Designing a minibinder for a Photobacterium SPOR domain protein

The target, a SPOR domain-containing protein from Photobacterium: ATEATEATEATEATEATEVVKTPSIVAAKAIETPPSAAVSVISAPASKLDWSLKLVADQQQLAAVKSTHYALQLAATQSLAAAAEFMTTHNVTDAMIYQTVRNQQSWFIVVTGDYATASQARTAKNQLPSSLQQLKPWLKSYRKITQEMDRLK

The starting binder, 64 residues long: DEEEDDVLSDSAQDELMYAMYQAGQLMKRGKRREALRYAENFIRRRGGKQMRQQFLNFLKIEMP

Predicted structure:
Amino acid sequence: ATEATEATEATEATEATEVVKTPSIVAAKAIETPPSAAVSVISAPASKLDWSLKLVADQQQLAAVKSTHYALQLAATQSLAAAAEFMTTHNVTDAMIYQTVRNQQSWFIVVTGDYATASQARTAKNQLPSSLQQLKPWLKSYRKITQEMDRLK
Amino acid sequence: DEEEDDVLSDSAQDELMYAMYQAGQLMKRGKRREALRYAENFIRRRGGKQMRQQFLNFLKIEMP
């Protein structure tokens, strides 16, 4: 009986969160320069236009692929910035992004590859680096990709 | 079973993305345990390793 109240009493973890987060800045030593500074400088001036232009170009490229071909879906995110961060973090900046909408929510989908058959797509999936295989990318036809892009039209 | 891991039906994808959005709202409110329980309940009802991993990927992206 008392154990249930202890779960609720875990609200005290919120204070620990405050204290812990202050010392987390100490961990900033480990991340001190490279990630923070690089992200700020690189993404602000040039990248806003670059990612918007990439989205447009990628959607044109995806629309031109034969509808019977397949891609591998790597991620679904709720903002272009999140998709960009995903691609940079996983070193897949050669992947393609398109936008769709579901239930009045915008989604940005990251896909890679152009395979004439499902079998070729599966082979390519199994040859991805392990960090990408751990994401369990899945097969998606270009017909479905095109249908999803058309939802914005 | 391995083949199912690399394909999702349209309806399964719709349900997955709706559920991921709902879990994301719970995460925004700091209710991580509730979001994970929501995701687990959905996965138990609808699918296996593919959907579980997609939930995990989404949560990591949207709650870094």
């Amino acid at each position: 009986a008392t154990e249930a109240t202890e779960a609720t009493e875990a609200t005290e973890a919120t204070e620990a969160t405050e204290v812990v987060k202050t010392p987390s800045i100490v961990a900033a030593k480990a991340i001190e320069t490279p990630p923070s500074a690089a992200v700020s400088v690189i993404s602000a001036p040039a990248s806003k236009l670059d990612w918007s232009l990439k989205l447009v170009a990628d959607q044109q490229q995806l629309a031109a692929v034969k509808s019977t071909h397949y891609a591998l879906q790597l991620a679904a995110t709720q903002s272009l910035a999140a998709a960009a961060e995903f691609m940079t973090t996983h070193n897949v900046t050669d992947a393609m992004i398109y936008q769709t909408v579901r239930n009045q929510q915008s989604w940005f989908i990251v896909v890679t590859g152009d395979y004439a058959t499902a079998s070729q797509a599966r082979t390519a999936k199994n040859q991805l680096p392990s960090s990408l295989q751990q994401l369990k990318p899945w097969l998606k036809s270009y017909r479905k990709i095109t249908q999803e892009m058309d939802r914005l039209k | 079973d391995e083949e199912e891991d690399d394909v999702l039906s349209d309806s399964a994808q719709d349900e997955l993305m709706y559920a991921m959005y709902q879990a994301g709202q719970l995460m925004k409110r700091g209710k991580r345990r509730e979001a994970l329980r929501y995701a687990e309940n959905f996965i138990r009802r609808r699918g296996g390793k593919q959907m579980r991993q997609q939930f995990l990927n989404f949560l990591k992206i949207e709650m870094p």

The site centres on the target's strand residues W107, W138 and L139, with basic R102, R122 and K144 around them and exposed backbone at L135 and K136. The binder meets it with an N-terminal loop and helices 1 and 3. All structures and outcomes here are computed, with no assay behind them. Each trial makes replacements in the binder and is compared with the template, the best design so far.

1. Q: What is the binding consequence of D6→S, N57→W and I61→T together? A: Greatly reduced predicted binding. In the template, loop residue D6 forms a salt bridge with the target's R122. On helix 3, N57 hydrogen-bonds to the target's L135 backbone, and I61 rests against its T77 and F86. The replacements remove a charge, add bulk and shrink a hydrophobic side chain all at once. The variant has no reliable pose, and the blame cannot be divided.

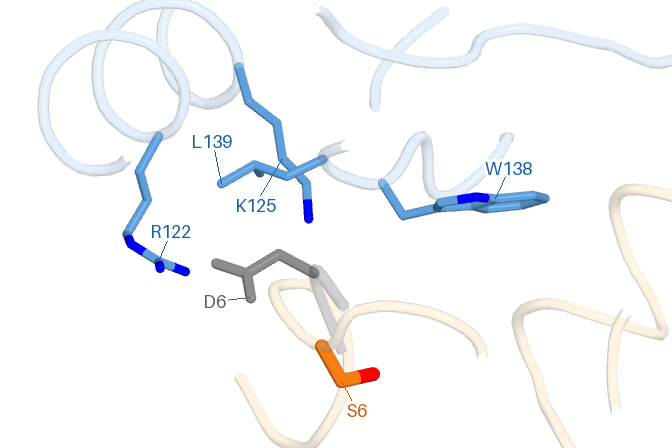
D6→S near the target's R122, K125, W138 and L139, with the old side chain gray, the new one orange and target residues blue. Throughout, dashed lines are the polar contacts of just the one model drawn; the text follows the consensus of the predictions, so the two can differ.

2. Q: If E3→D were the only difference from the template, would binding remain the same? A: Yes, it is predicted to stay about the same. Neither acid makes a lasting target contact from this spot in the N-terminal loop, which probably explains why shortening the side chain matters so little. The template stays.

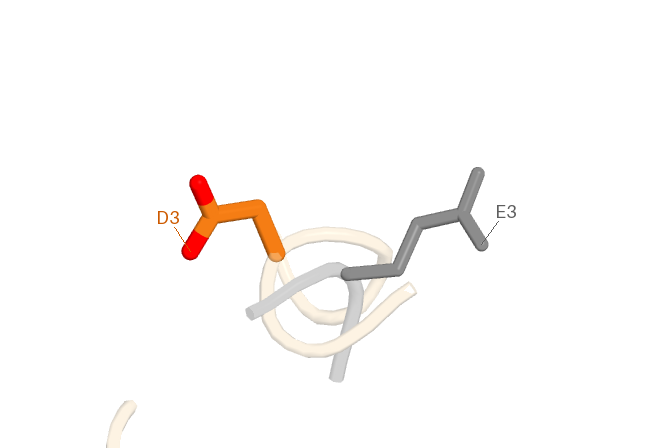
E3→D, with the old binder laid onto the new pose and no target residue close enough to draw.

3. Q: Should I expect Q54→H to leave binding intact, or change it? A: Expect a change for the worse. From helix 3, Q54 hydrogen-bonds to the backbone of the target's L135 and K136 while lying against W138. Histidine keeps the W138 contact but trades those bonds for one to the target's Q73. A rigid ring seems a poor stand-in for a flexible amide that can reach the backbone.

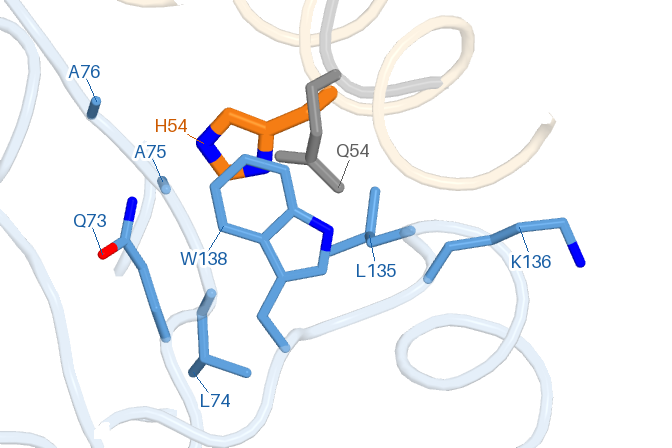
Q54→H among the target's Q73, A75, L135, K136 and W138.

4. Q: If M17→Q were made, would binding suffer? A: Yes, the prediction is that it suffers badly. M17, on helix 1, lies against the target's R102 and W107, and glutamine keeps only W107. The two side chains are similar in length, so the likely problem is a polar amide where methionine offers a pliable, nonpolar surface.

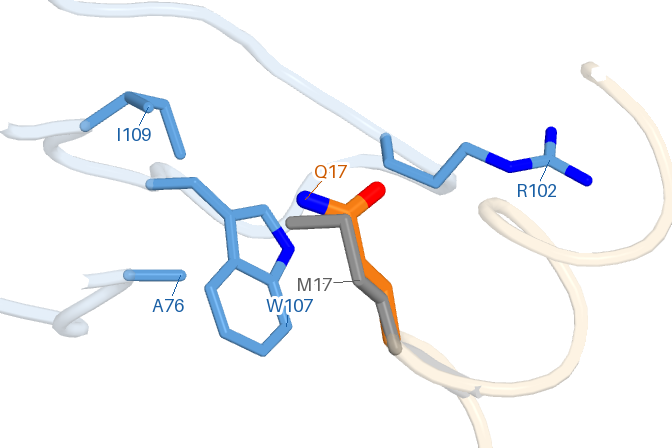
M17→Q beside the target's A76, R102, W107 and I109.

5. Q: Could you tell me whether D14→Y tends to improve or spoil binding? A: It spoils predicted binding by a wide margin. D14, also on helix 1, forms a salt bridge with the target's R102, whereas tyrosine only grazes that arginine. The negative charge appears to be worth much more here than a large ring.

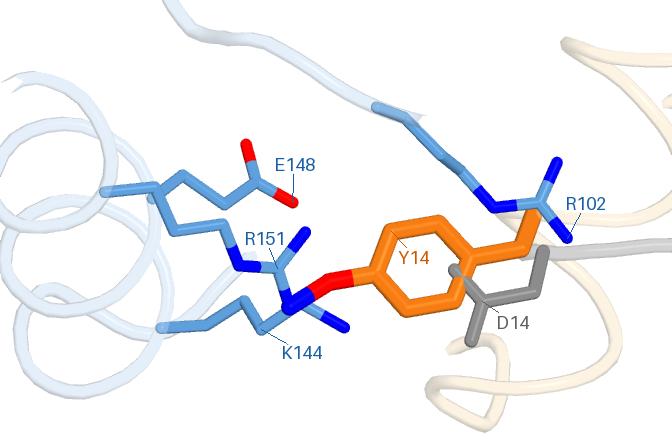
D14→Y with the target's R102, K144, E148 and R151.

6. Q: Would a Q53→H variant lose grip on the target? A: Yes, its modelled grip loosens. Q53, on helix 3, lies across the target's L135 and K136, while histidine touches only K136. The binder's neighbouring Q50 and N57 also lose their hydrogen bonds to the target backbone. Helix 1 gains polar contacts with the target's R102 and N103, but these apparently do not make up for a less well seated helix 3.

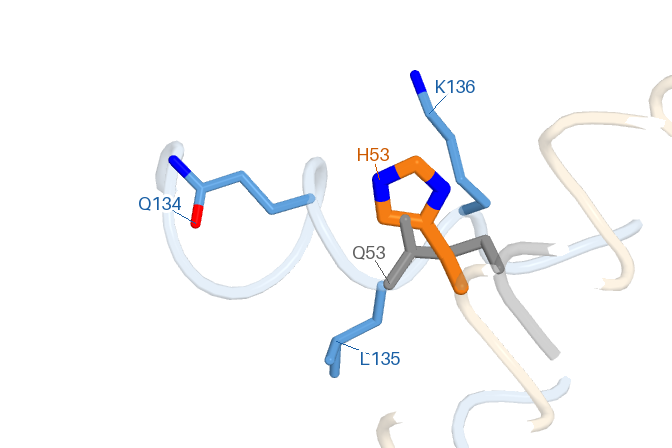
Q53→H next to the target's Q134, L135 and K136.

7. Q: What does Q13→I do to binding? A: It enhances predicted binding. Q13, on helix 1, touches only the target's W138, and isoleucine reaches R102 as well. Along the same helix, D10 gains a salt bridge to the target's R102, Y18 meets N103, and Y21 hydrogen-bonds to Q105. Spanning a second target residue may help settle the whole helix. This variant becomes the template.

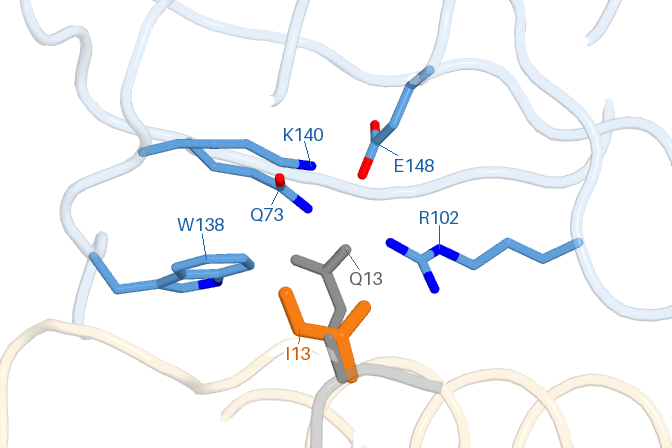
Q13→I with the target's Q73, R102, W138, K140 and E148.

8. Q: With D6→N, L8→Y and F58→L as the only differences, would binding remain the same? A: No, it is predicted to fall steeply. In this template, D6 pairs with the target's K125, loop residue L8 leans on W138, and F58 of helix 3 covers Q78 and W107. The variant cannot be placed with confidence. Losing the charge, enlarging the leucine or losing the aromatic ring could each contribute.

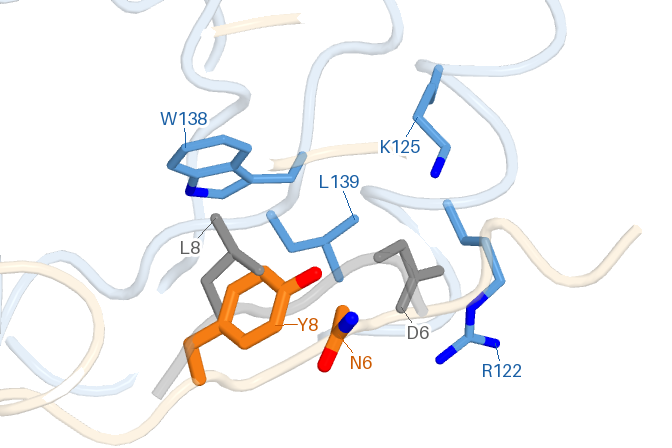
D6→N and L8→Y near the target's R122, K125, W138 and L139.

9. Q: Should I expect E3→V, Q53→E and N57→D to leave binding intact? A: No, expect it to get much worse. V3 stays clear of the target, and E53 keeps glutamine's contacts. D57 gains contacts with the target's F86 and H90 but loses the hydrogen bond to the L135 backbone, as does the binder's Q54. Unlike an amide, a carboxylate cannot donate a hydrogen bond to a backbone carbonyl. That makes position 57 a suspect, though it is not isolated here.

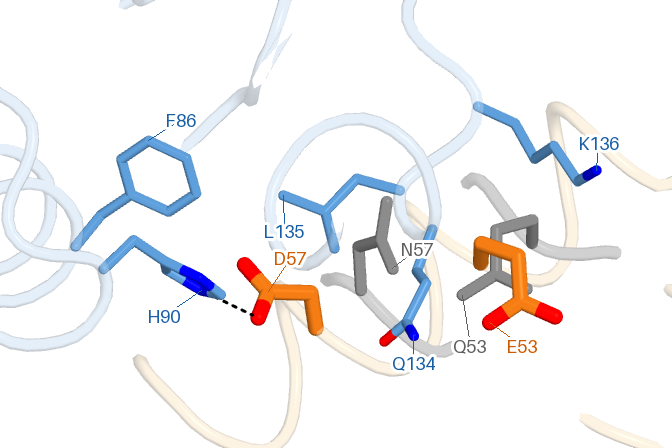
Q53→E and N57→D with the target's F86, H90, Q134, L135 and K136.

10. Q: Would binding suffer from D6→W, L8→Y and M20→Y? A: Yes, severely, according to the prediction. W6 keeps the backbone hydrogen bond to the target's L139 and lies against R122 and W138, but the salt bridge to K125 is gone. Y8 still meets the target's W138, and Y20, on helix 1, still meets W107. The pose shifts, and the binder's N57 loses its bond to the target backbone. Together, the larger rings may keep the binder from seating as before.

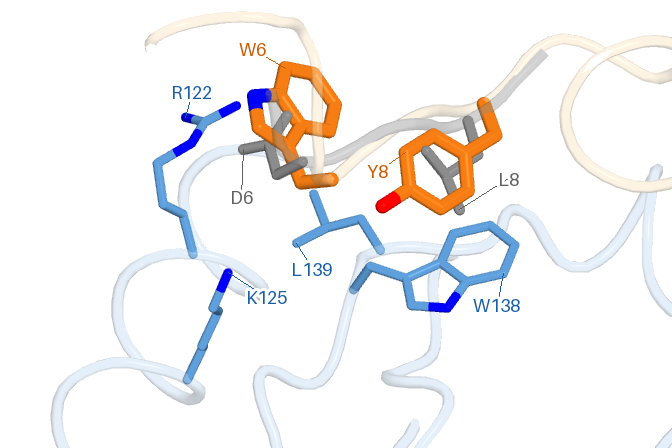
D6→W and L8→Y by the target's R122, K125, W138 and L139, with the old binder laid onto the new pose.

11. Q: Does Q54→H improve or spoil binding now that the template carries I13? A: It spoils predicted binding, this time heavily. Histidine again gives up the hydrogen bonds to the target's L135 and K136 backbone, and now merely rests against Q73 and W138. Seeing the same loss in two templates strengthens the case that those bonds matter.

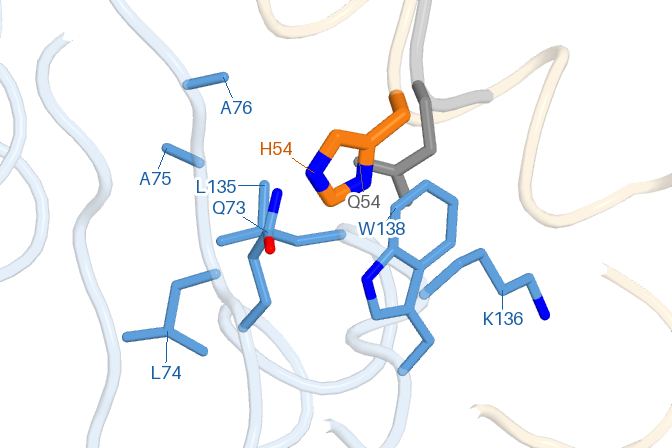
Q54→H in the I13 template, among the target's Q73, A75, L135, K136 and W138.

12. Q: Would an L8→I variant lose grip on the target? A: Yes, its computed grip loosens. Both isomers touch the target's W138, but the pose shifts, and the binder's Y21 and Q50 lose hydrogen bonds to Q105 and K136 on the target. Isoleucine branches closer to the backbone, which may alter how the loop sits, so shape seems to count as well as hydrophobicity.

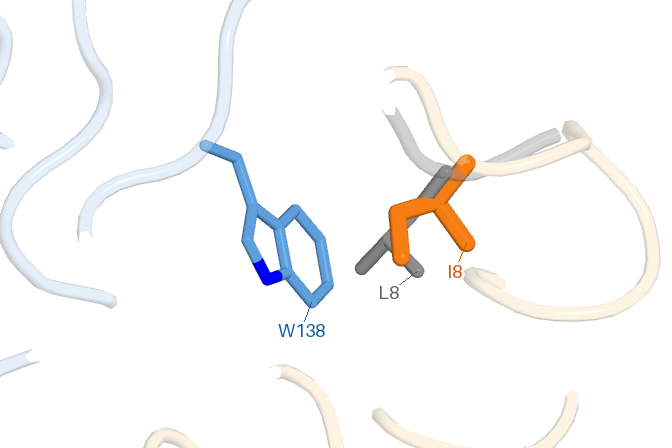
L8→I against the target's W138.

13. Q: What is the binding consequence of Q50→Y? A: Enhanced predicted binding. Q50, on helix 3, hydrogen-bonds to the target's K136 backbone and touches W138. Tyrosine gives up that bond but spreads across K136, P137 and W138 and hydrogen-bonds to K125, while the binder's K49 also comes to rest on K136. A broad ring with a polar tip plausibly suits this surface of proline and lysines. Y50 joins the template.

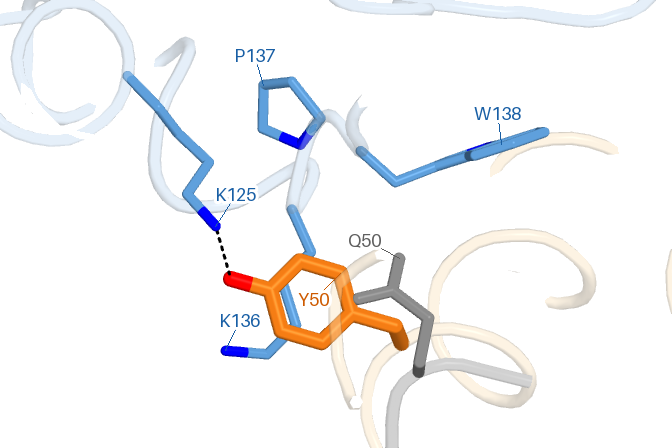
Q50→Y with the target's K125, K136, P137 and W138.

14. Q: If V7→I, I13→H and F55→I were the only differences, would binding remain the same? A: No, it is predicted to increase. In the loop, I7 touches the target's L139 just as valine does, and position 55 on helix 3 makes no lasting target contact either way. H13 keeps W138 and swaps R102 for the target's K144, adding a hydrogen bond to it. The binder's K28 gains a bond to Q105, while D10 loses salt bridges to R102 and R151. H13 shows the clearest change in contacts, but the credit belongs to the set, and all three enter the template.

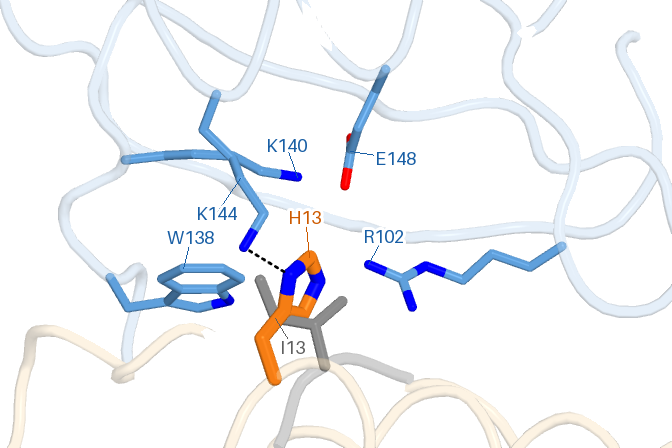
I13→H with the target's R102, W138, K140, K144 and E148.

15. Q: Should I expect E4→D, L8→D and Y50→K to leave binding intact, or change it? A: Expect a large change for the worse. Loop residue E4 only brushes the target's R122, but L8 covers W138 and Y50 bonds to K125. No dependable pose emerges for the variant. An acid beside tryptophan and a lysine facing the target's lysines are both plausible causes.

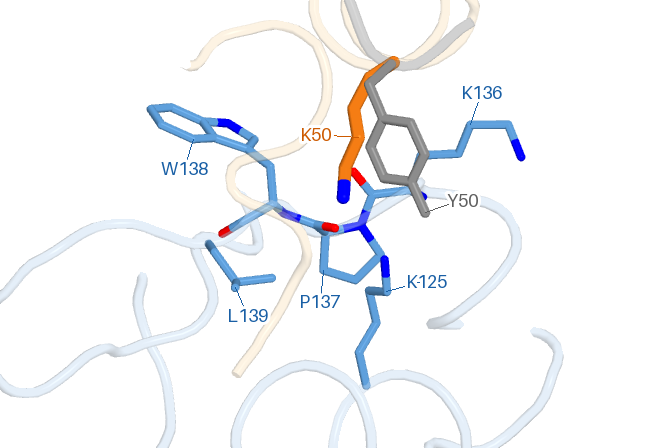
Y50→K by the target's K125, K136, P137 and W138, with the variant laid onto the earlier design's pose.

16. Q: If N57→Q were made, would binding suffer? A: Yes, predicted binding drops sharply. Glutamine still touches the target's L135 but no longer hydrogen-bonds to its backbone, and the binder's K49 loses contact with K136. The amide is the same, only one carbon further out, so this position appears to need asparagine's exact reach.

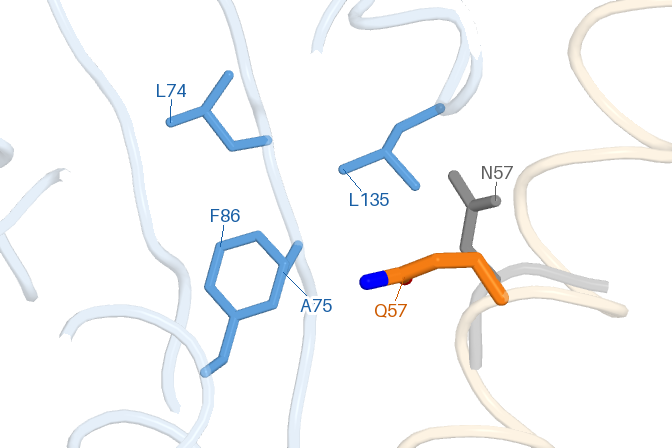
N57→Q near the target's L74, A75, F86 and L135, with the old binder laid onto the new pose.

17. Q: Do D10→E, G24→E and N57→R together tend to improve or spoil binding? A: They spoil predicted binding badly. On helix 1 of the template, D10 pairs with the target's K144 and G24 just skims Q78, while N57 holds the L135 backbone from helix 3. All three side chains grow, and the variant has no trustworthy pose. This fits the earlier sensitivity of position 57, although the other two replacements may share the blame.

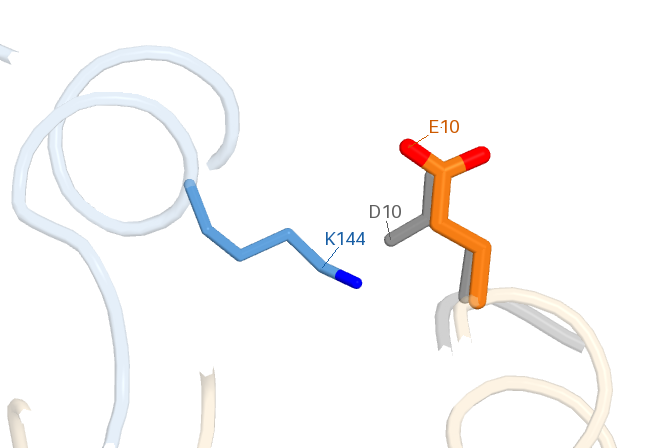
D10→E beside the target's K144, with the variant laid onto the earlier design's pose.

The best design overall is the template from trial 14, which differs from the start by V7→I, Q13→H, Q50→Y and F55→I. It is predicted to bind far better than the starting design, with a confidently modelled interface.

Its sequence: DEEEDDILSDSAHDELMYAMYQAGQLMKRGKRREALRYAENFIRRRGGKYMRQQILNFLKIEMP

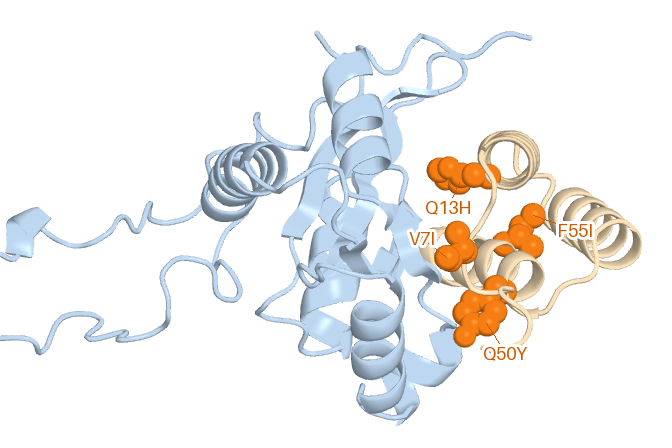
The whole final complex, with the target pale blue, the binder pale orange and the side chains that differ from the start as orange spheres.

So what does this target want? On helix 3, the predictions favor amides of the right length, Q54 and N57, bonded to the target's L135 and K136 backbone, with Q53 alongside and a tyrosine at 50 reaching K125. On helix 1, they favor an acid at 14 for the target's R102 and a nonpolar methionine at 17 against R102 and W107. Position 13 does well with a side chain that spans W138 and a second target residue, either isoleucine or, as part of a set, histidine. In the loop, leucine at 8 suits W138.

The binder's acidic D6 and D10 meet the target's R122, K125 and K144, and its hydrophobic M20, F58 and I61 cover W107, Q78 and F86. These look worth keeping, though they are only ever changed in groups. The predictions argue against histidine at 53 or 54, a longer side chain at 57, a polar one at 17, isoleucine at 8, and trading the charge at 14 for bulk.